# Substitutions in a nanobody designed against a DUF433 protein

The target is a bacterial DUF433 domain-containing protein.

Target sequence: MNKTMNDFIVSTPKILGGRPRINNTRVSVCSIAGWYRQGYSPEEISEQYEHLTLAQIYSALAYYHANKLEIERDIHREESEYERLLNEHHTLSKCA

Starting nanobody (VHH), numbered sequentially along the chain: EVQLVESGGGLVQAGGSLRLSCVASGIYIAGEAVAWYRQPPGNERDWVATIYYTKTYYADSVKGRFTVSRDNAKNTLYLQMNSLEPEDTATYYCWDFSENIWGQGTLVTVSS

Folding the sequences together gives this model.
């Protein structure tokens, strides 16, 4: 049986909040796209994830390019939440 | 199960160096914002350093002395601490942003 793109990228309610991910992993398309947006090639990205194949990486990037608005919105949301948590930790350190 | 386990703490003289490790399991840290925090005795937990993809961020108090890094093949976060001062004495924790979990901590004591 030949593999299709549907074999690699899935969305499951309550896993990563339903965000697209590489099947059988907790690696989101958002995470792969984050590396790609920093100028990393698919091959360089695969070096960051010891247990992912290049087929899985290309599939995530194909999904990203096909759903760019959705995935970039996810990236921006993640970055904003990180900044919020960092500011909370900075504020807590000043409460002494 | 997602777990973070720190190691590498100990007693060191002022001016000395230590390298802390944080081994992650249950997640891949490569695409995560992961950080070091520290809690000095009798004080609140303070942010130390963060790595997010290849970007690194440092608290002003440790810039130029501490280096955060990551070995994605070993799924391990590191903190290289140089030119240690008595004020660096604390329990050091690693933290994963995505899961909002902490390790159990490793104690660093810097003697004068």
């Amino acid at each position: 049986m030949n593999k299709t793109m549907n074999d690699f990228i899935v969305s499951t309610p309550k896993i990563l909040g339903g965000r697209p991910r590489i099947n059988n992993t907790r690696v989101s398309v958002c995470s792969i796209a984050g590396w790609y947006r920093q100028g990393y090639s698919p091959e360089e990205i695969s070096e960051q994830y010891e247990h992912l194949t290049l087929a899985q990486i290309y599939s995530a990037l194909a999904y990203y390019h096909a759903n760019k608005l959705e995935i970039e919105r996810d990236i921006h949301r993640e970055e904003s939440e990180y900044e919020r948590l960092l500011n909370e930790h900075h504020t807590l350190s000043k409460c002494a | 199960e997602v777990q973070l386990v720190e190691s590498g703490g100990g007693l060191v003289q002022a001016g000395g160096s230590l390298r802390l490790s944080c081994v992650a399991s249950g997640i891949y840290i490569a695409g995560e914002a992961v950080a070091w925090y520290r809690q000095p005795p009798g004080n609140e937990r303070d942010w130390v350093a963060t790595i997010y993809y290849t970007k690194t961020y440092y608290a002003d108090s440790v810039k130029g002395r501490f280096t955060v890094s990551r070995d994605n093949a070993k799924n391990t976060l590191y903190l290289q601490m140089n030119s240690l001062e008595p004020e660096d004495t604390a329990t050091y924790y690693c933290w994963d942003f995505s899961e909002n979990i902490w390790g159990q901590g490793t104690l660093v004591t810097v003697s004068s």

All structures are modeled, and the binding effects estimated from them have not been tested experimentally.

## Round 1: p.Phe97Leu

With p.Phe97Leu in CDR3, predicted binding is about the same as for the starting design. Leucine lies against the same helical target residues as phenylalanine, Glu81, Tyr82 and Leu85, suggesting that this patch does not require an aromatic ring. The starting design remains the template, the best design so far.

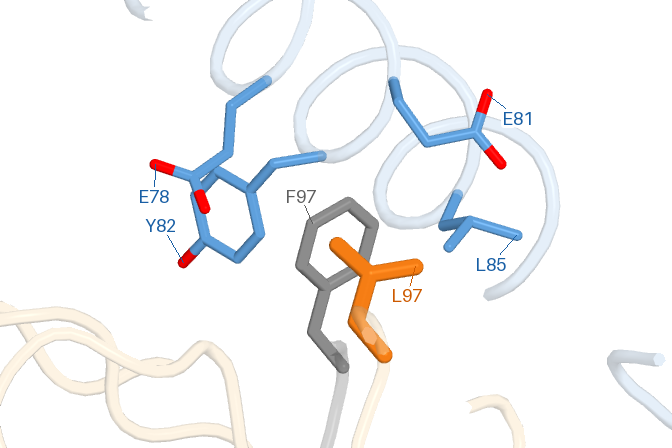
The p.Phe97Leu site, with the old side chain gray, the new one orange, and target Glu78, Glu81, Tyr82 and Leu85 blue. Here and below, any dashes link polar atoms that lie close in one sampled model; the description keeps to bonds found in a majority of the models.

## Round 2: p.Ala33Tyr and p.Ser98Thr

Together, p.Ala33Tyr in CDR1 and p.Ser98Thr in CDR3 are expected to enhance affinity greatly. Ala33 touches only target Tyr82, whereas the larger tyrosine also reaches target Glu78 and Glu79. Thr98 hydrogen-bonds to Glu78, where serine has no consistent partner. Binder Tyr52 also gains a hydrogen bond to Glu79, and binder Trp95 meets Tyr82. Fuller coverage of this helix probably helps, though the round cannot separate the substitutions. Both enter the template.

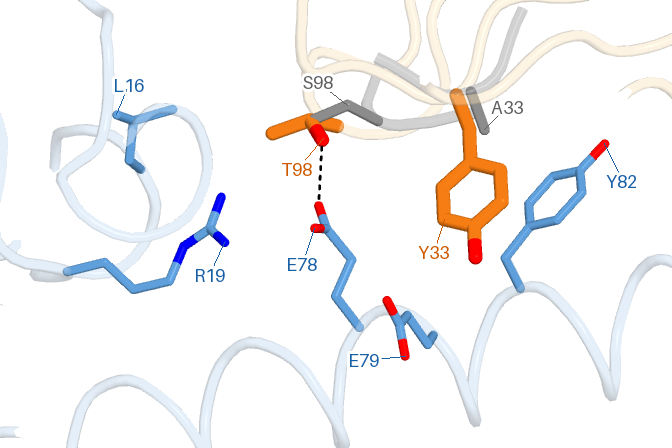
Substitutions p.Ala33Tyr and p.Ser98Thr with target Glu78, Glu79 and Tyr82.

## Round 3: p.Tyr53Val and p.Phe97Tyr

Combining p.Tyr53Val in CDR2 with p.Phe97Tyr gives a much poorer predicted binder. Tyr53 hydrogen-bonds to the backbone of target Ser31 and rests against target Gly34, Trp35 and Gln38. Valine, short and without a hydroxyl, keeps only Trp35 and Gln38. Tyr97 loses target Glu81, and binder Tyr52 separates from target Glu79. Either substitution could contribute, and neither is kept.

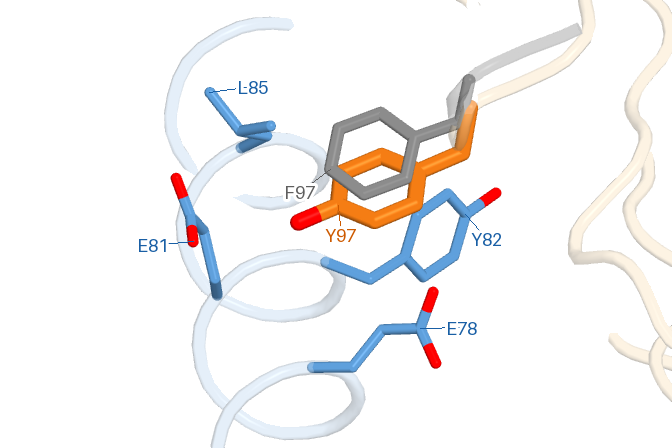
Substitution p.Phe97Tyr with target Glu78, Glu81, Tyr82 and Leu85.

## Round 4: p.Glu32Arg

Predicted affinity increases with p.Glu32Arg in CDR1. Glutamate only grazes target Ser31, and arginine only grazes target Arg26, while binder Tyr53 gains packing against Ser31. Reversing the charge may suit a target site with several glutamates, but the direct contacts explain little. Arg32 joins the template.

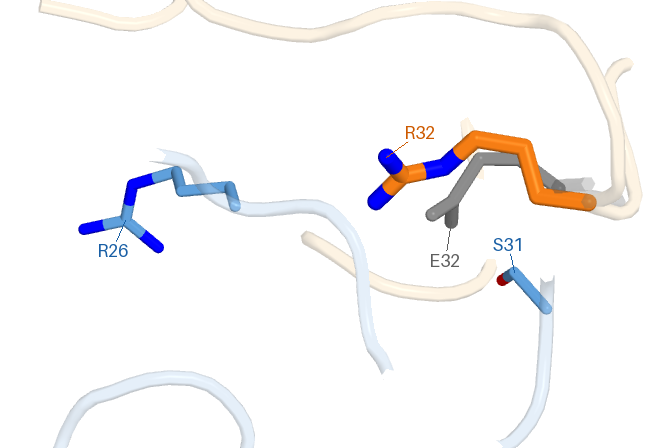
Substitution p.Glu32Arg with target Arg26 and Ser31.

## Round 5: p.Tyr33Ala and p.Phe97Leu

Predicted binding is much weaker with p.Tyr33Ala and p.Phe97Leu. Ala33 keeps target Tyr82 but cannot reach Glu78 or Glu79, and Leu97 loses target Glu81. Hydrogen bonds from binder Asp46, Thr50 and Tyr52 to target Ser93, Tyr82 and Glu79, respectively, also disappear. Since Leu97 alone makes little difference on the starting design, losing the Tyr33 ring is the likelier cause. The template stands.

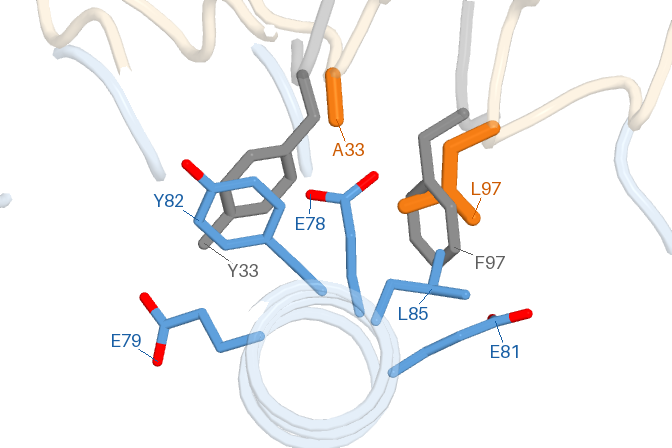
Substitutions p.Tyr33Ala and p.Phe97Leu with target Glu78, Glu79, Glu81, Tyr82 and Leu85.

## Round 6: p.Gly31Arg

The CDR1 substitution p.Gly31Arg is expected to reduce affinity sharply. The backbone of binder Gly31 hydrogen-bonds to target Ser31. The arginine variant cannot be placed reliably, so its contacts are unknown. A backbone this close to the target may leave no room for a long side chain. Gly31 stays.

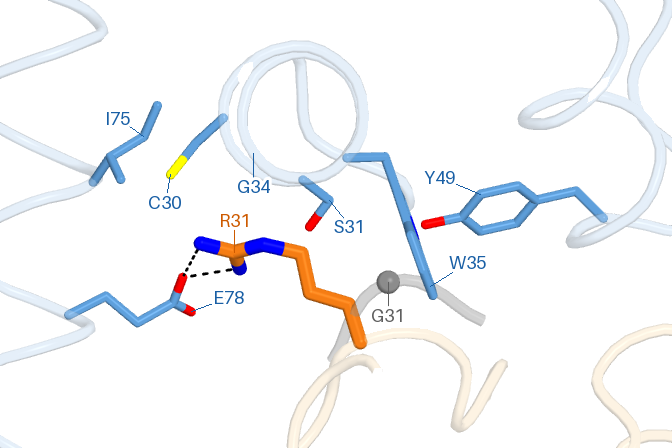
Substitution p.Gly31Arg with target Ser31, Gly34, Trp35 and Tyr49.

## Round 7: p.Arg32Tyr and p.Tyr53Met

With p.Arg32Tyr and p.Tyr53Met, predicted affinity decreases greatly. Tyr32 turns a marginal contact with target Arg26 into a hydrogen bond to its backbone. Met53 preserves the packing of tyrosine but not its hydrogen bond to target Ser31. Binder Tyr33 and Tyr52 also lose target Glu78 and Glu79, respectively. Packing alone may be insufficient at position 53, although the paired change leaves this uncertain. Both are dropped.

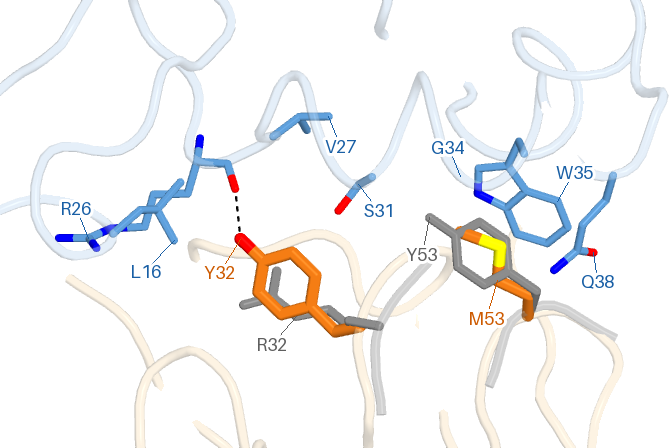
Substitutions p.Arg32Tyr and p.Tyr53Met with target Arg26, Ser31, Gly34, Trp35 and Gln38.

## Round 8: p.Val34Thr

The p.Val34Thr variant is a far poorer predicted binder. Neither side chain at this CDR1 position engages the target consistently. However, binder Gly31 loses its hydrogen bond to target Ser31, and binder Tyr33 shifts from target Glu78 and Glu79 toward Leu85 and Leu86. Exchanging a methyl for a hydroxyl may disturb the nonpolar support beneath the loop. The template keeps Val34.

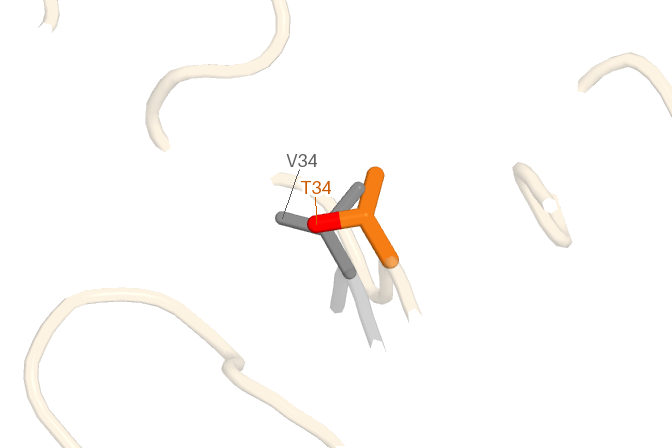
Substitution p.Val34Thr, with no target residue near enough to draw.

## Round 9: p.Tyr52Lys and p.Glu99Asp

Pairing p.Tyr52Lys in CDR2 with p.Glu99Asp in CDR3 leaves predicted affinity essentially unchanged. Lys52 trades the packing and hydrogen bond of tyrosine at target Glu79 for a salt bridge with Glu78. The shorter Asp99 loses packing against target Arg26 but retains the salt bridge. The new charge pair may offset the losses, which include the hydrogen bonds of binder Gly31 and Thr98. Neither substitution is adopted.

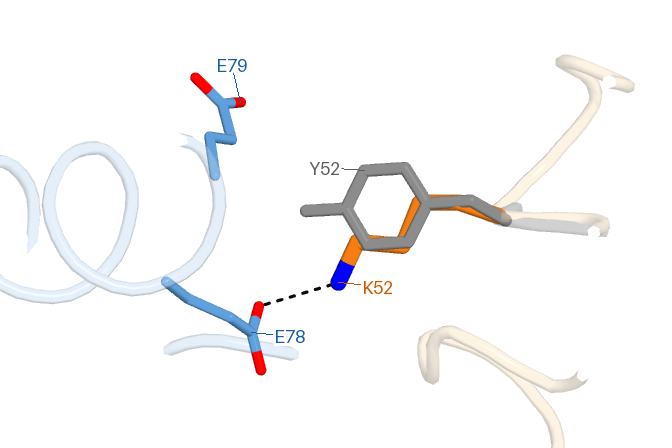
Substitution p.Tyr52Lys with target Glu78 and Glu79.

## Round 10: p.Tyr33Ala and p.Thr98Leu

Introducing p.Tyr33Ala with p.Thr98Leu makes predicted binding far weaker. Alanine again gives up target Glu78 and Glu79, while leucine lacks the hydroxyl that bonds to Glu78 and merely brushes it. Binder Tyr37 also loses its hydrogen bond to target His89. This fits a role for Tyr33, though Leu98 may share responsibility. The template is unchanged.

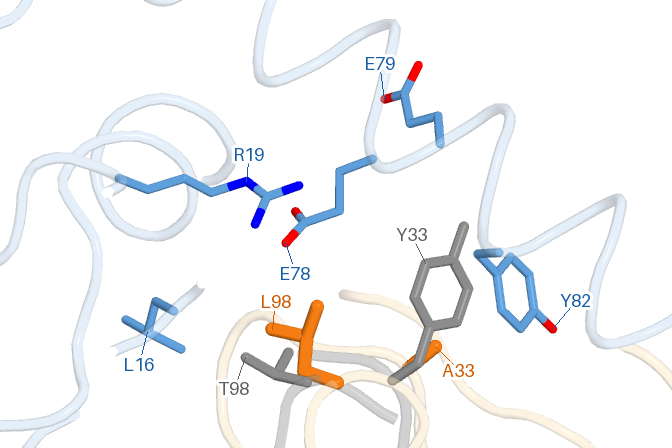
Substitutions p.Tyr33Ala and p.Thr98Leu with target Glu78, Glu79 and Tyr82.

## Round 11: p.Tyr53Ser

Predicted affinity decreases steeply with p.Tyr53Ser. The modeled complex is too uncertain for new contacts to be read. Serine has a hydroxyl but is probably too short to bond to the target's Ser31 backbone while covering Gly34, Trp35 and Gln38, as tyrosine does. Tyr53 is retained.

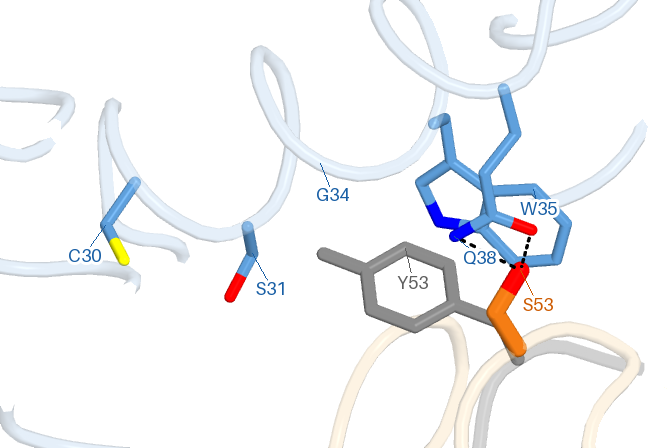
Substitution p.Tyr53Ser with target Ser31, Gly34, Trp35 and Gln38.

## Round 12: p.Arg32Lys

The substitution p.Arg32Lys yields a poorer predicted binder. Lysine loses the faint contact with target Arg26, binder Tyr52 parts from target Glu79, and binder Asp46 no longer bonds to target Ser93. Positive charge alone therefore seems not to explain the advantage of arginine, whose reach or broad guanidinium group may matter. Arg32 stays.

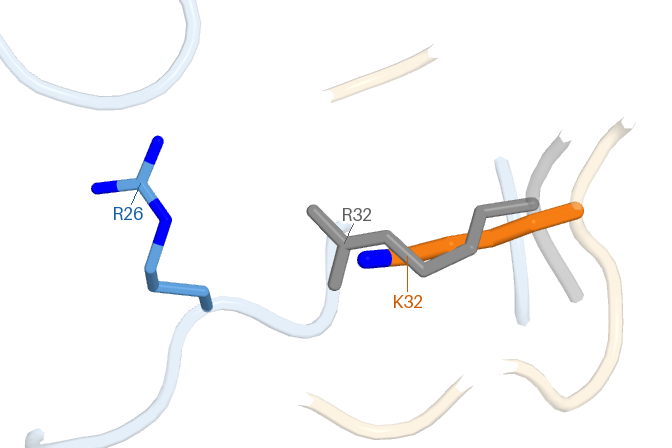
Substitution p.Arg32Lys with target Arg26.

## Round 13: p.Ile27Phe

Predicted binding is stronger with p.Ile27Phe in CDR1. Both side chains lie against Arg26 in a target loop, but a flat aromatic ring may suit arginine better, perhaps through a cation–π interaction. Binder Arg32 gains a hydrogen bond to the Arg26 backbone, while binder Thr98 loses its bond to target Glu78. Phe27 is carried forward.

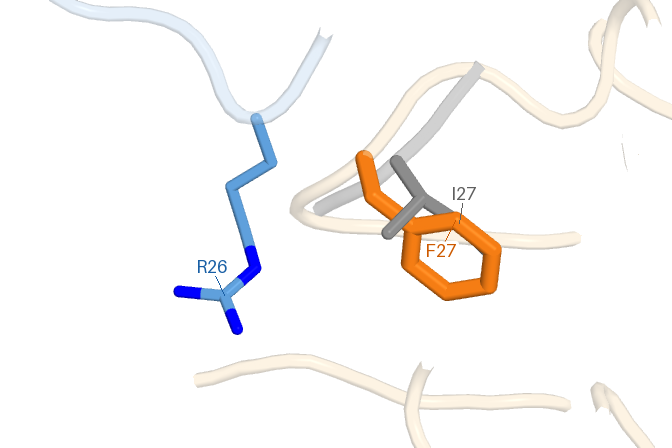
Substitution p.Ile27Phe with target Arg26.

## Round 14: p.Lys55Ser

In CDR2, p.Lys55Ser is expected to have little effect on affinity. Neither lysine nor serine holds a lasting target contact. Binder Tyr28 picks up target Glu50 and binder Tyr33 reaches target Leu86, without evident benefit. The template keeps Lys55.

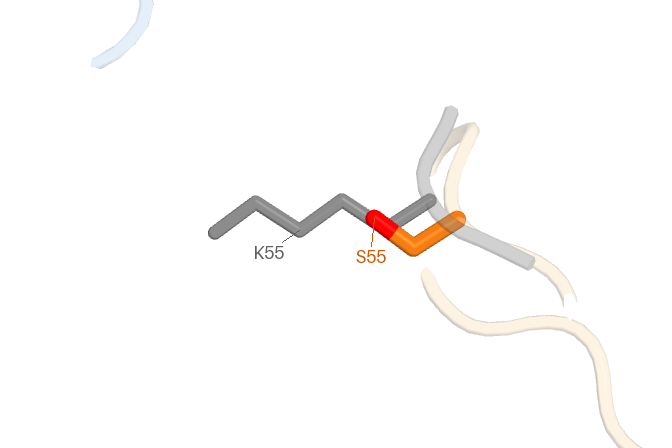
Substitution p.Lys55Ser, with no target residue within drawing range.

## Round 15: p.Tyr53Thr

With p.Tyr53Thr, the design is a much poorer predicted binder. Threonine touches target Trp35 and Gln38 and hydrogen-bonds to the latter, but loses Gly34 and the Ser31 backbone bond. Binder Tyr52 also stops packing against target Glu79. The new hydrogen bond apparently cannot replace the reach and surface of tyrosine, which remains in the template.

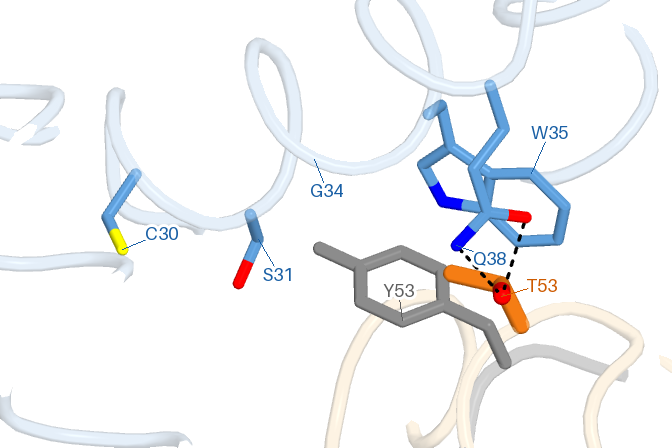
Substitution p.Tyr53Thr with target Ser31, Gly34, Trp35 and Gln38.

## Round 16: p.Phe97Gln

Predicted affinity holds roughly steady with p.Phe97Gln. Phenylalanine sits against target Glu81, Tyr82 and Leu85, whereas glutamine only skims Glu81 and Leu85. That so much packing can go suggests it contributes little. The template is left as it is.

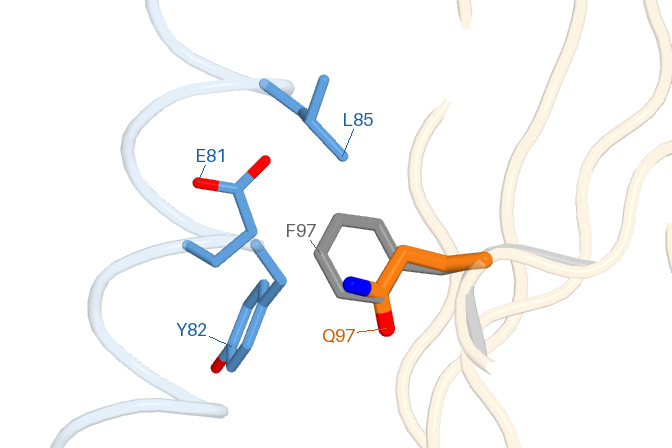
Substitution p.Phe97Gln with target Glu81, Tyr82 and Leu85.

## Round 17: p.Phe27Trp

The p.Phe27Trp variant is a comparable predicted binder. Tryptophan rests against target Arg26 as phenylalanine does, and binder Tyr28 adds contacts with target Glu50. The smaller ring seems to supply enough aromatic surface already. Phe27 stays.

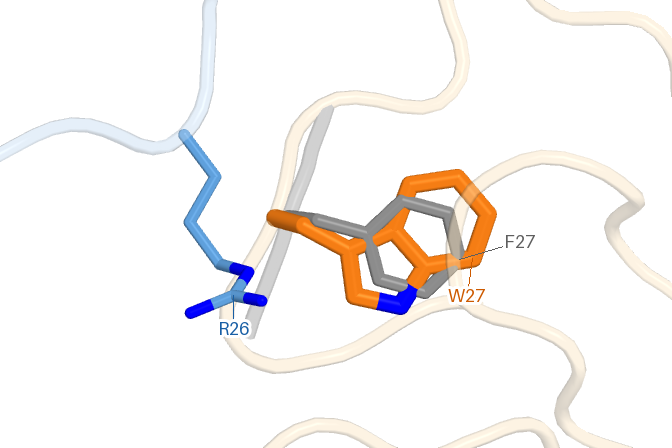
Substitution p.Phe27Trp with target Arg26.

## Round 18: p.Phe97His and p.Asn100Lys

The CDR3 pair p.Phe97His and p.Asn100Lys is expected to enhance affinity. Histidine stays against target Tyr82, gives up Leu85 and replaces packing at Glu81 with a hydrogen bond. Position 100 has no persistent target contact before or after. Binder Tyr33 and Thr50 gain target Leu86, and binder Tyr52 bonds to target Glu78. A polar ring and added positive charge could each suit this acidic helix, so neither takes sole credit. Both enter the template.

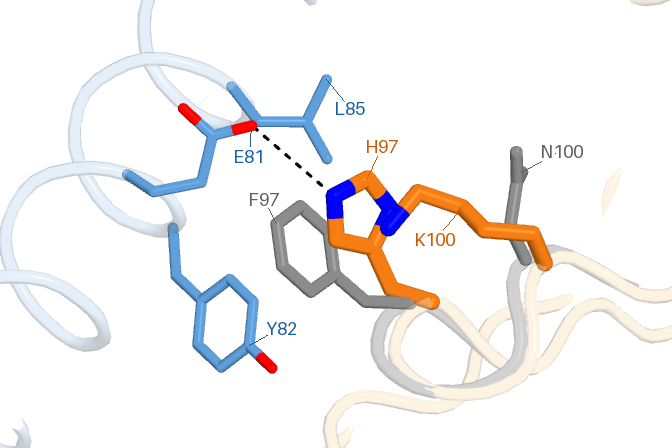
Substitutions p.Phe97His and p.Asn100Lys with target Glu81, Tyr82 and Leu85.

## Final design

The round 18 design is the best overall, with far stronger predicted binding than the start. It carries p.Ile27Phe, p.Glu32Arg, p.Ala33Tyr, p.Phe97His, p.Ser98Thr and p.Asn100Lys.

Final sequence: EVQLVESGGGLVQAGGSLRLSCVASGFYIAGRYVAWYRQPPGNERDWVATIYYTKTYYADSVKGRFTVSRDNAKNTLYLQMNSLEPEDTATYYCWDHTEKIWGQGTLVTVSS

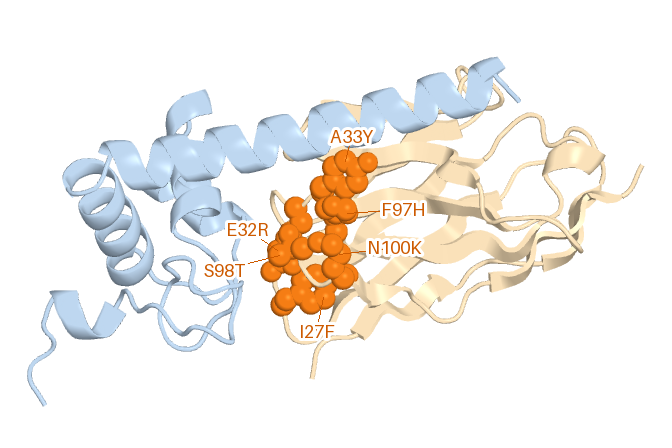
The final complex, with the target pale blue, the binder pale orange and side chains that differ from the start as orange spheres.

## What the predictions favor

The clearest preference is for tyrosine at binder position 53, where it covers target Gly34, Trp35 and Gln38 and bonds to the Ser31 backbone. Around target Arg26, the predictions favor an aromatic ring at binder position 27 and arginine at 32, despite the like charges. Either acidic residue at 99 supplies a salt bridge.

Along the target helix from Glu78 to Leu86, the favored designs carry a large ring, Tyr33, and polar partners for the glutamates at binder positions 52, 97 and 98, although this evidence comes from paired substitutions. Position 97 also tolerates leucine and glutamine. Binder Tyr28, Ala30 and Asn72 meet the target around Gln48 and Tyr49, and framework Tyr37 and Trp47 meet target His89, but alternatives there are untested.

The predictions argue against small side chains at binder position 53, probably alanine at 33, and lysine or glutamate at 32. They also disfavor replacing Gly31 with arginine or Val34 with threonine, changes that may distort how CDR1 meets the target.